# An antibody Fv against a staphylococcal DUF3269 protein

Our starting design was an antibody Fv that sat across the strands and neighbouring loops of its target, a DUF3269 domain-containing protein from Staphylococcus. All structures and binding effects described here came from computer prediction, not from bench experiments.

The target: MNEEINHYYLFTSESERVFRVTELGDGEFYVENLAGQHYWNVDSKMMTPNALNKFKSNHNLYLEEELNSQATIFDL

The starting design: VH: QITLKESGPTLVKPTQTLTLTCTFSGFSLSDGLVLISWIRQPPGKALEWLALIISEHHSFNNPSLKSRLTVTKDTSKNQVVLTMTNMDPVDTATYYCARHLRGPRLPYWGQGTLVTVSS VL: DIQMTQSPSSLSTSVGDRVTITCRASQGISKKLAWYQQKPGKAPKLLIYEASNLQSGVASRFSGSGSGTDFTFTISSLQPEDVATYFCQQSTNGTSTFGQGTKLEIK

Modelled complex:
Amino acid sequence: MNEEINHYYLFTSESERVFRVTELGDGEFYVENLAGQHYWNVDSKMMTPNALNKFKSNHNLYLEEELNSQATIFDL
Amino acid sequence: QITLKESGPTLVKPTQTLTLTCTFSGFSLSDGLVLISWIRQPPGKALEWLALIISEHHSFNNPSLKSRLTVTKDTSKNQVVLTMTNMDPVDTATYYCARHLRGPRLPYWGQGTLVTVSS
Amino acid sequence: DIQMTQSPSSLSTSVGDRVTITCRASQGISKKLAWYQQKPGKAPKLLIYEASNLQSGVASRFSGSGSGTDFTFTISSLQPEDVATYFCQQSTNGTSTFGQGTKLEIK
């Protein structure tokens, strides 16, 4: 239901699953490093919507559907 | 039909470690992302939030209790476990586990278990 | 660490009266505040979340308002079954703090 806690994943451009994003509501996102800090020197932490967007951009991270769209563009 | 239940010892001696287990009915930790908090309430006093476990690897603990608290989530056993070290008579309280929904809220609580700490 | 100051600590009033309880946060918490009702020997019951949203199955005489640091909980017309202790709870950045509670009685 829309009341339940939801989550999704962030991927590298090579489709490696590296972060889990938990939507707590009211502008709070918990971003969990799945790949270990020595691989991605980024601590798991709470983020705002703006911080999360910057995080994705700064680290070239994608939603799964964004990767699928990129693959389609390049395969043309 | 979602229920939570706390279980563990009801009497603990000072300096001992308390271990409480939260078990679930009407849902499973494997059915989705389930966030659980532990809360306590000394008799006749205010509620005190202890911890939130968000994933198998990460939790948030009440900073006033610091390293005394460990919370683990075991999806295979469908359990969340609170461990609290160096118990003292001031830690005598009813201990609850509760499940979060979106919008930082706790609509589902266990019945609570009274833990008495005395010599 | 965010502290919640709840007032009054106790309140005695009559059936049908309007009841107002307040919580103040030591720093801004946006609308990240919930209100709970607790009767003796029972676990708390969620009434209001995100400052003003009525939880499913909760009577419409309960309401909440506020944002930032100052929050108000209201019972529009007190009923006998509303005798309880009421708590506010803030939840920001993964941690939580409860107010000290307000014991509500009917005289």

Numbering runs sequentially along each chain. Binder residues are marked heavy or light, and all others are the target's.

Heavy CDR3 lay along the target's N-terminal loop, with salt bridges from heavy R99 to E4 and heavy R105 to E3. Heavy CDR1 met I5, H7 and T22, heavy CDR2 covered Y30, and light K32 paired with E28. Each variant was built on, and compared with, the best design so far, the incumbent.

## Heavy CDR1 and the patch around I5

We began with heavy L35T and E56D. The leucine had rested on I5, while the glutamate had no consistent partner. Predicted affinity fell sharply, and no reliable pose emerged. Lost hydrophobic packing was a plausible cause, though the paired mutations left that open.

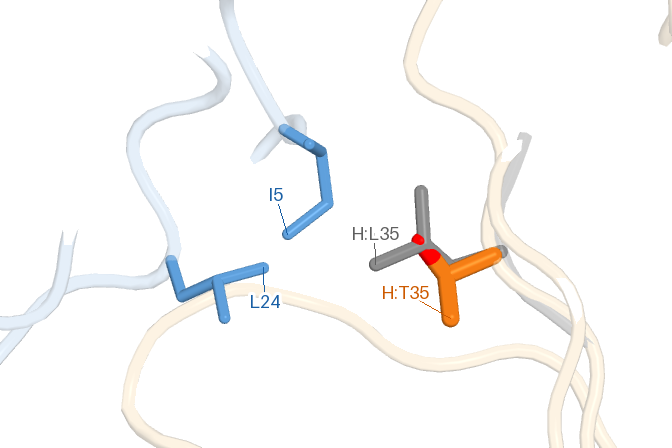
Heavy L35T overlaid on the earlier pose near I5 and L24, with the old side chain gray, the new one orange and target residues blue. Here and below, any dashes link polar atoms that lie close in one sampled model; a bond that most other predictions lack is treated as absent in the text.

Heavy L35I changed that same contact with I5, this time alone. Again there was a large fall in predicted affinity, with no dependable pose. Isoleucine is just as greasy but branches nearer the backbone, so shape probably mattered here.

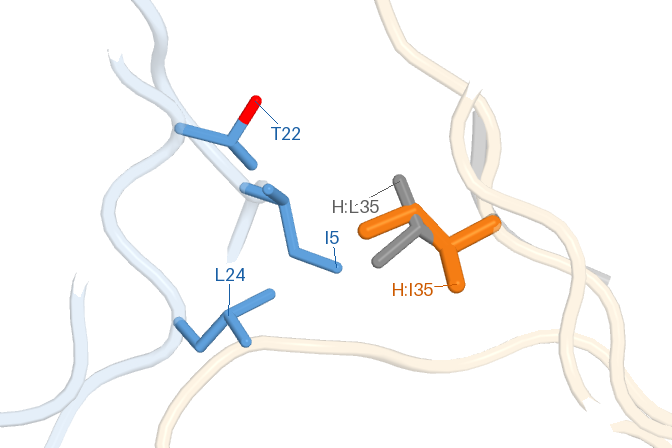
Heavy L35I beside target I5, T22 and L24.

Heavy L33H replaced a leucine lying against H7 and T22. Predicted affinity rose, making this variant the incumbent. The histidine settled against I5, heavy R102 gained a salt bridge to E23, and light E50 came near the like-charged D26. The benefit may have come partly through that new bridge.

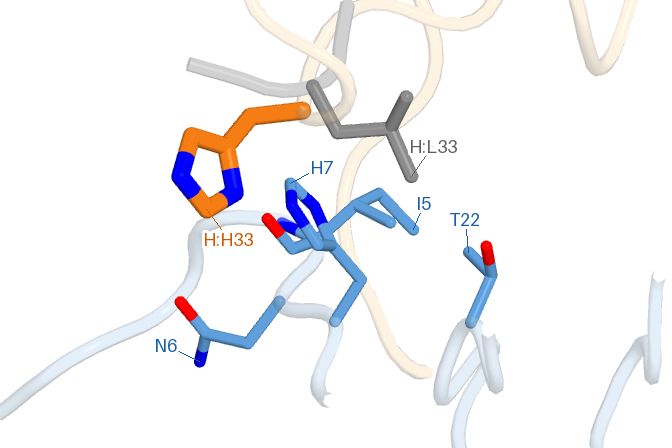
Heavy L33H with target I5, N6, H7 and T22.

## Around Y30, E28 and L24

Next came heavy H58S with light S91R. The histidine had packed against Y30 and hydrogen-bonded to it, while the light serine only grazed E28. The pair raised predicted affinity, and both were carried forward. Heavy S58 kept the Y30 contacts, and light R91 lay against L24 and bonded to its backbone, although heavy I54 left L24. Arginine's reach was a likely contributor, but this variant did not isolate it.

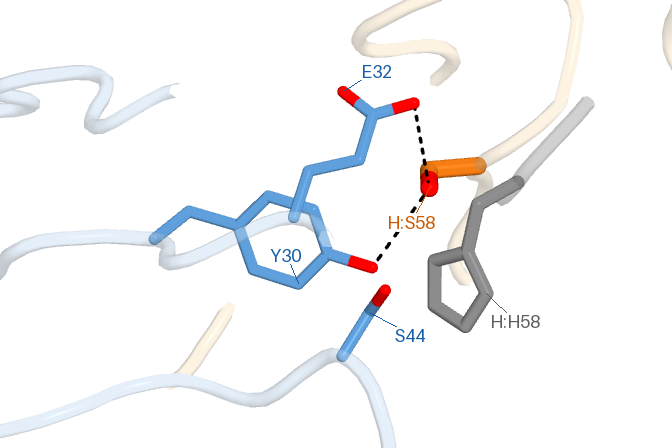
Heavy H58S with target Y30, E32 and S44.

Light T92H and G94K altered residues that had only brushed E28 and, for the glycine, M46. Predicted affinity dropped steeply, and the complex could not be placed with confidence. Perhaps the loop lacked room for larger side chains, or needed glycine's flexibility.

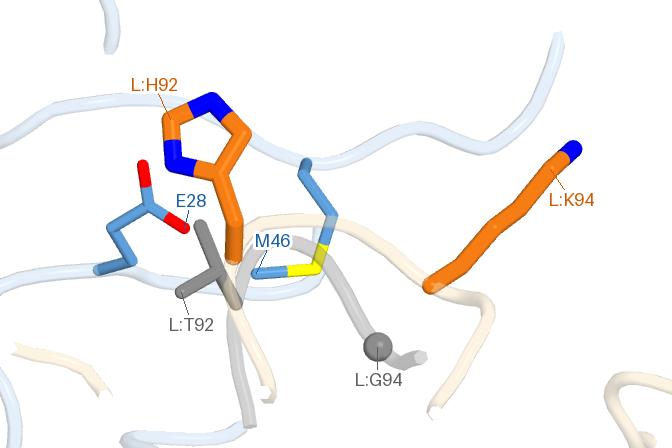
Light T92H and G94K near target E28 and M46.

Light R91G removed the side chain that held L24 and its backbone. The result was a far lower predicted affinity. Glycine scarcely reached E28, which suggested that arginine's contacts had been useful, though a looser loop could also have hurt.

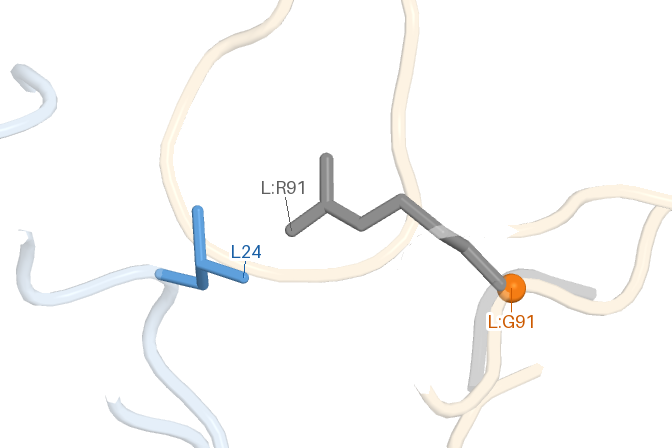
Light R91G beside target L24.

## The N-terminal loop and its neighbours

Heavy L35W put a large ring where leucine now touched both I5 and L24. Predicted affinity fell a long way. Tryptophan kept those partners and added T22 and Y30, while light S30 bonded to D26 and light E50 lost its close approach to that residue. These seemingly favorable contacts did not explain the fall, but the bulk may have strained the fit.

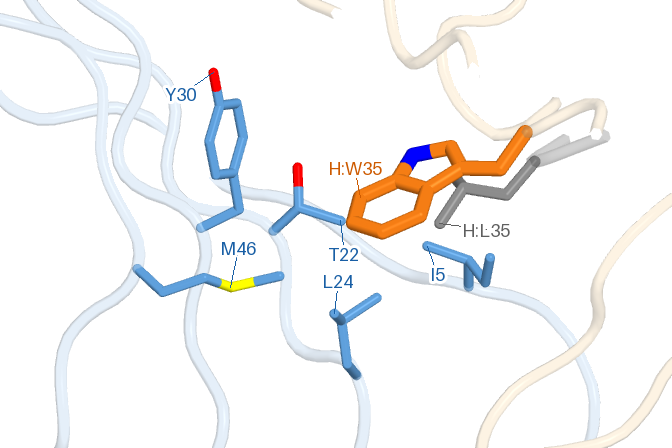
Heavy L35W among target I5, T22, L24, Y30 and M46.

Heavy R99Y and R105H exchanged the arginines that bridged to E4 and E3. Predicted affinity plunged, leaving no trustworthy pose. Tyrosine is neutral and histidine mostly so, and the acidic loop had probably lost charge partners it needed.

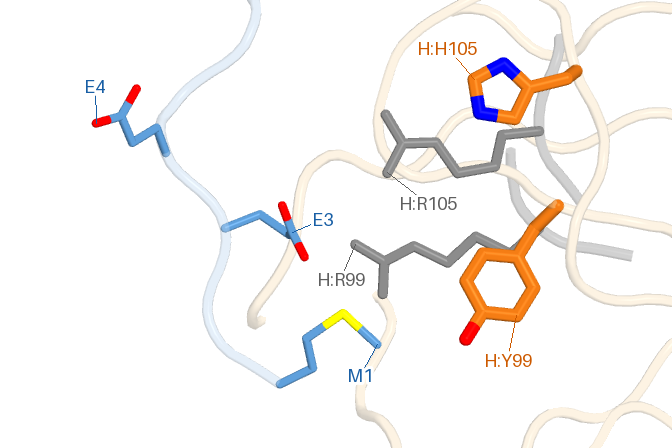
Heavy R99Y and R105H with target M1, E3 and E4.

Heavy L35E placed an acid at the leucine's contact with I5 and L24. The fall in predicted affinity was again large, and the pose was uncertain. Burying a charge against hydrophobic side chains was presumably costly.

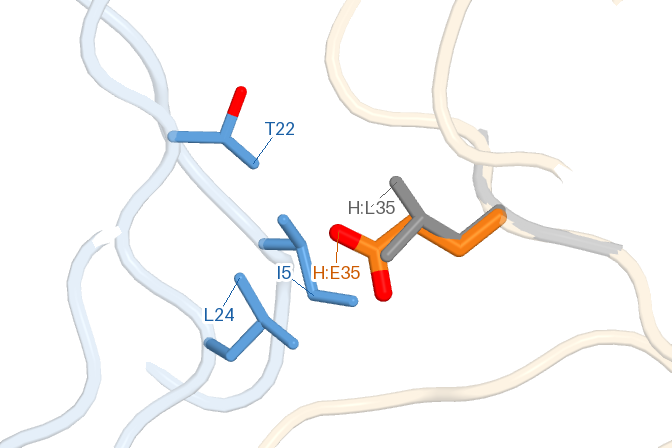
Heavy L35E overlaid on the earlier pose near target I5, T22 and L24.

Another variant combined heavy H33S, S58N and R102K. The histidine had bonded to the I5 backbone, and the serine to Y30. The arginine had lain along E3 to I5, bonded to the backbones of N2 and E3, and bridged to E23. Predicted affinity rose, and all three mutations entered the incumbent.

Heavy S33 now hydrogen-bonded to H7, and heavy N58 to E32. Heavy K102 gave up N2 but kept the other contacts, adding a bond to N6 and packing along E23 to G25. Nearby, heavy D31 made a backbone hydrogen bond with H7, and heavy I54 returned to L24. This broader network probably helped, though no single mutation could take the credit.

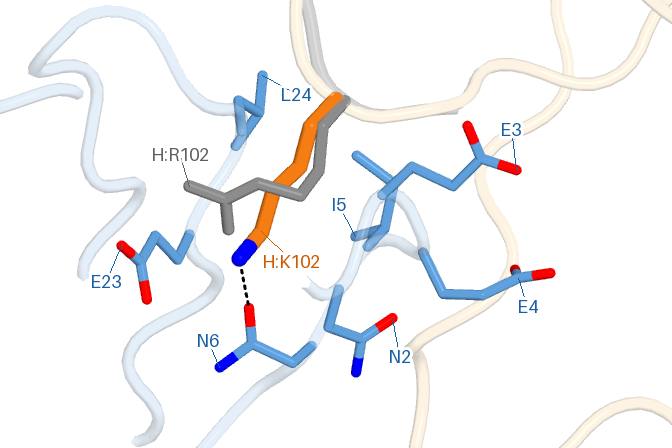
Heavy R102K with target N2 through N6, E23 and L24.

Heavy H100F changed a residue in only glancing contact with I5. Predicted affinity went down sharply. Phenylalanine pressed against I5 and L24, and light R91 gained a bridge to E28, but heavy L35 and I54 lost L24, and heavy D31 lost its H7 bond. The ring seemed to displace its neighbours' packing.

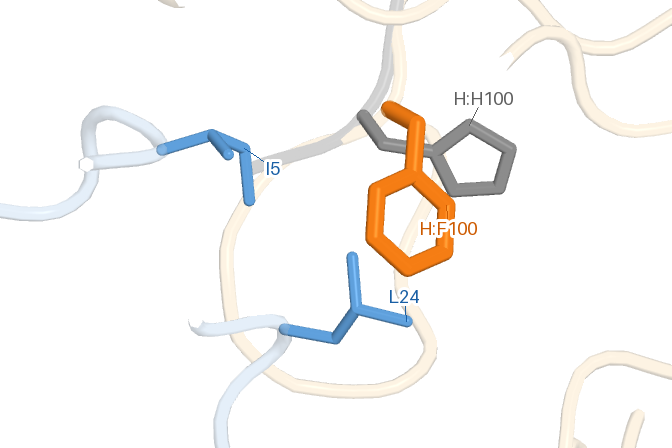
Heavy H100F beside target I5 and L24.

## Contacts at H7, E23, L24 and E32

Heavy S33L with light R91S replaced the hydrogen-bond partners of H7 and the L24 backbone. Together they lowered predicted affinity greatly. Leucine lay on H7 and T22, serine merely skimmed E28, and heavy I54 lost L24. The missing polar contacts were a likely reason.

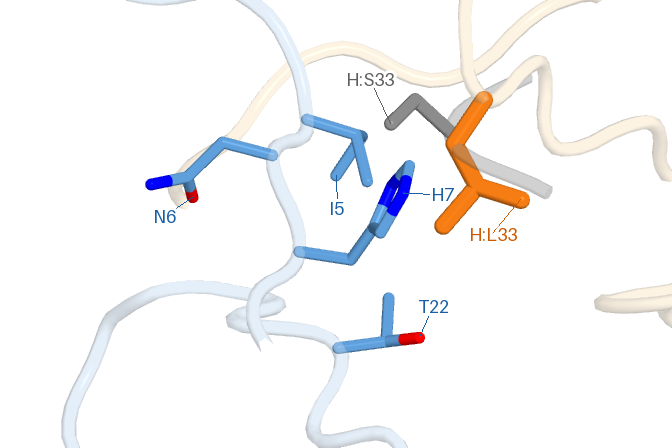
Heavy S33L with target I5, N6, H7 and T22.

Heavy K102R also came paired with light R91S. The lysine had spanned E3 to N6 and E23 to G25, while light R91 had held the L24 backbone. Predicted affinity fell. Heavy R102 kept the E23 bridge but missed N6, L24 and G25, and light S91 hardly met the target. Heavy R105 gained packing on E3, apparently too little to compensate.

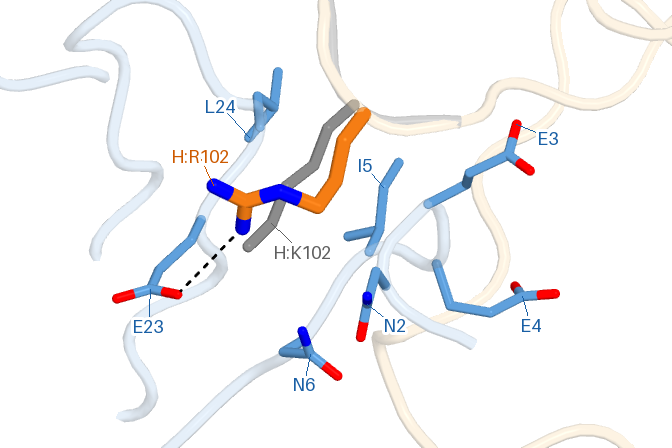
Heavy K102R with target N2 through N6, E23 and L24.

Heavy S33L, heavy N58S and light R91S changed the partners of H7, E32 and the L24 backbone. Here predicted affinity declined. Leucine rested on H7, heavy S58 bonded to Y30, and light S91 just grazed E28. Heavy L35 and I54 both left L24, and heavy K102 stopped packing against E3, suggesting a generally looser fit.

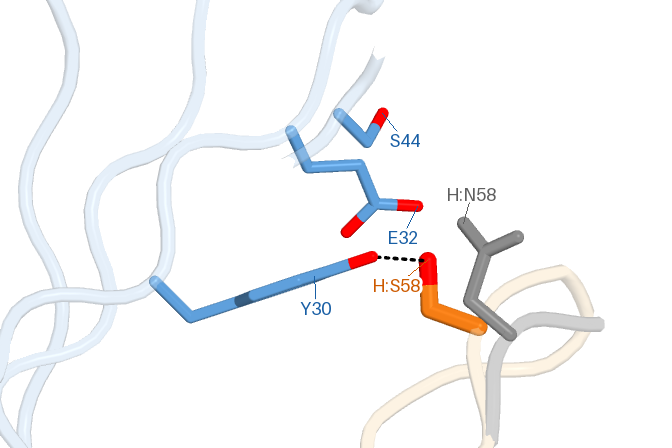
Heavy N58S with target Y30, E32 and S44.

Heavy S33V and light R91S replaced the same partners of H7 and L24, alongside heavy H57N at a position without lasting contact. Predicted affinity held about level. Valine nestled against I5, N6 and H7, asparagine stayed clear, and serine brushed E28. Heavy D31 and K102 lost their bonds to H7 and N6, and heavy I54 left L24. Valine's packing may have offset these losses, although its effect was not isolated.

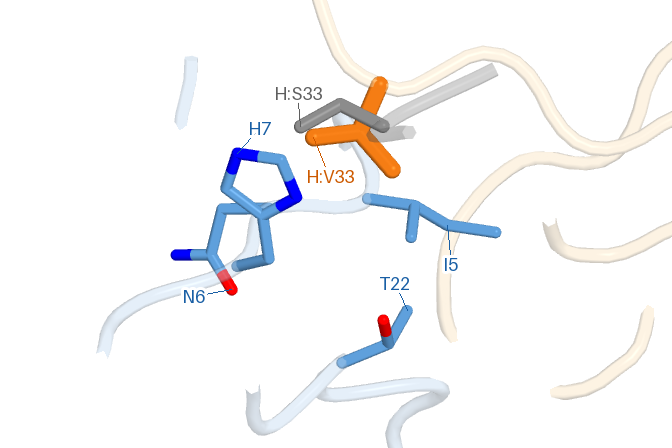
Heavy S33V with target I5, N6, H7 and T22.

Heavy N58S alone shortened the side chain bonded to E32. Predicted affinity was essentially unchanged, so the incumbent stayed. Serine bonded to both Y30 and E32, while heavy I54 shifted from L24 to T22. Either small polar residue appeared to serve.

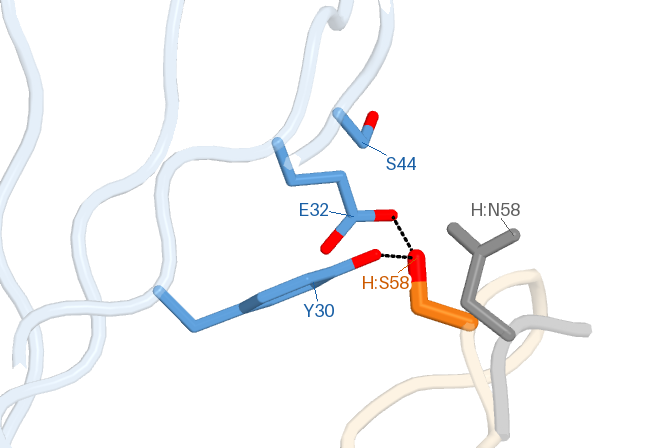
Heavy N58S near target Y30, E32 and S44.

## The whole interface

The best design overall carried heavy L33S, H58N and R102K with light S91R. Its predicted affinity stood far above the start's, and its interface was modelled with moderate confidence.

Its sequence: VH: QITLKESGPTLVKPTQTLTLTCTFSGFSLSDGSVLISWIRQPPGKALEWLALIISEHNSFNNPSLKSRLTVTKDTSKNQVVLTMTNMDPVDTATYYCARHLKGPRLPYWGQGTLVTVSS VL: DIQMTQSPSSLSTSVGDRVTITCRASQGISKKLAWYQQKPGKAPKLLIYEASNLQSGVASRFSGSGSGTDFTFTISSLQPEDVATYFCQQRTNGTSTFGQGTKLEIK

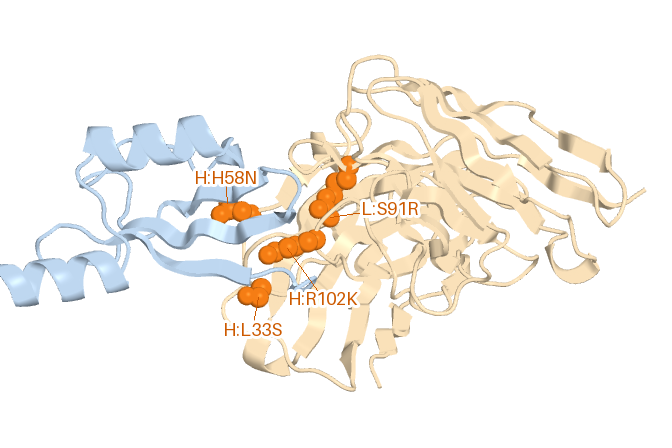
The final complex, with the target pale blue, the binder pale orange and side chains that differ from the start as orange spheres.

So what did this target want? The predictions favored positive charge facing its acids: arginines at heavy 99 and 105 for E4 and E3, and lysine at heavy 102 for E23. They favored leucine at heavy 35, against I5 and L24, over every replacement tried. Arginine at light 91 suited the L24 backbone, although one combination managed without it. Small polar residues fitted at heavy 33 and 58, facing H7 and E32, with valine a possible alternative at heavy 33.

The predictions argued against large hydrophobic rings at heavy 35 or 100, against enlarging light 92 and 94 together, and against replacing both heavy 99 and 105. Around I5 and L24, an exact fit seemed to matter more than extra contact.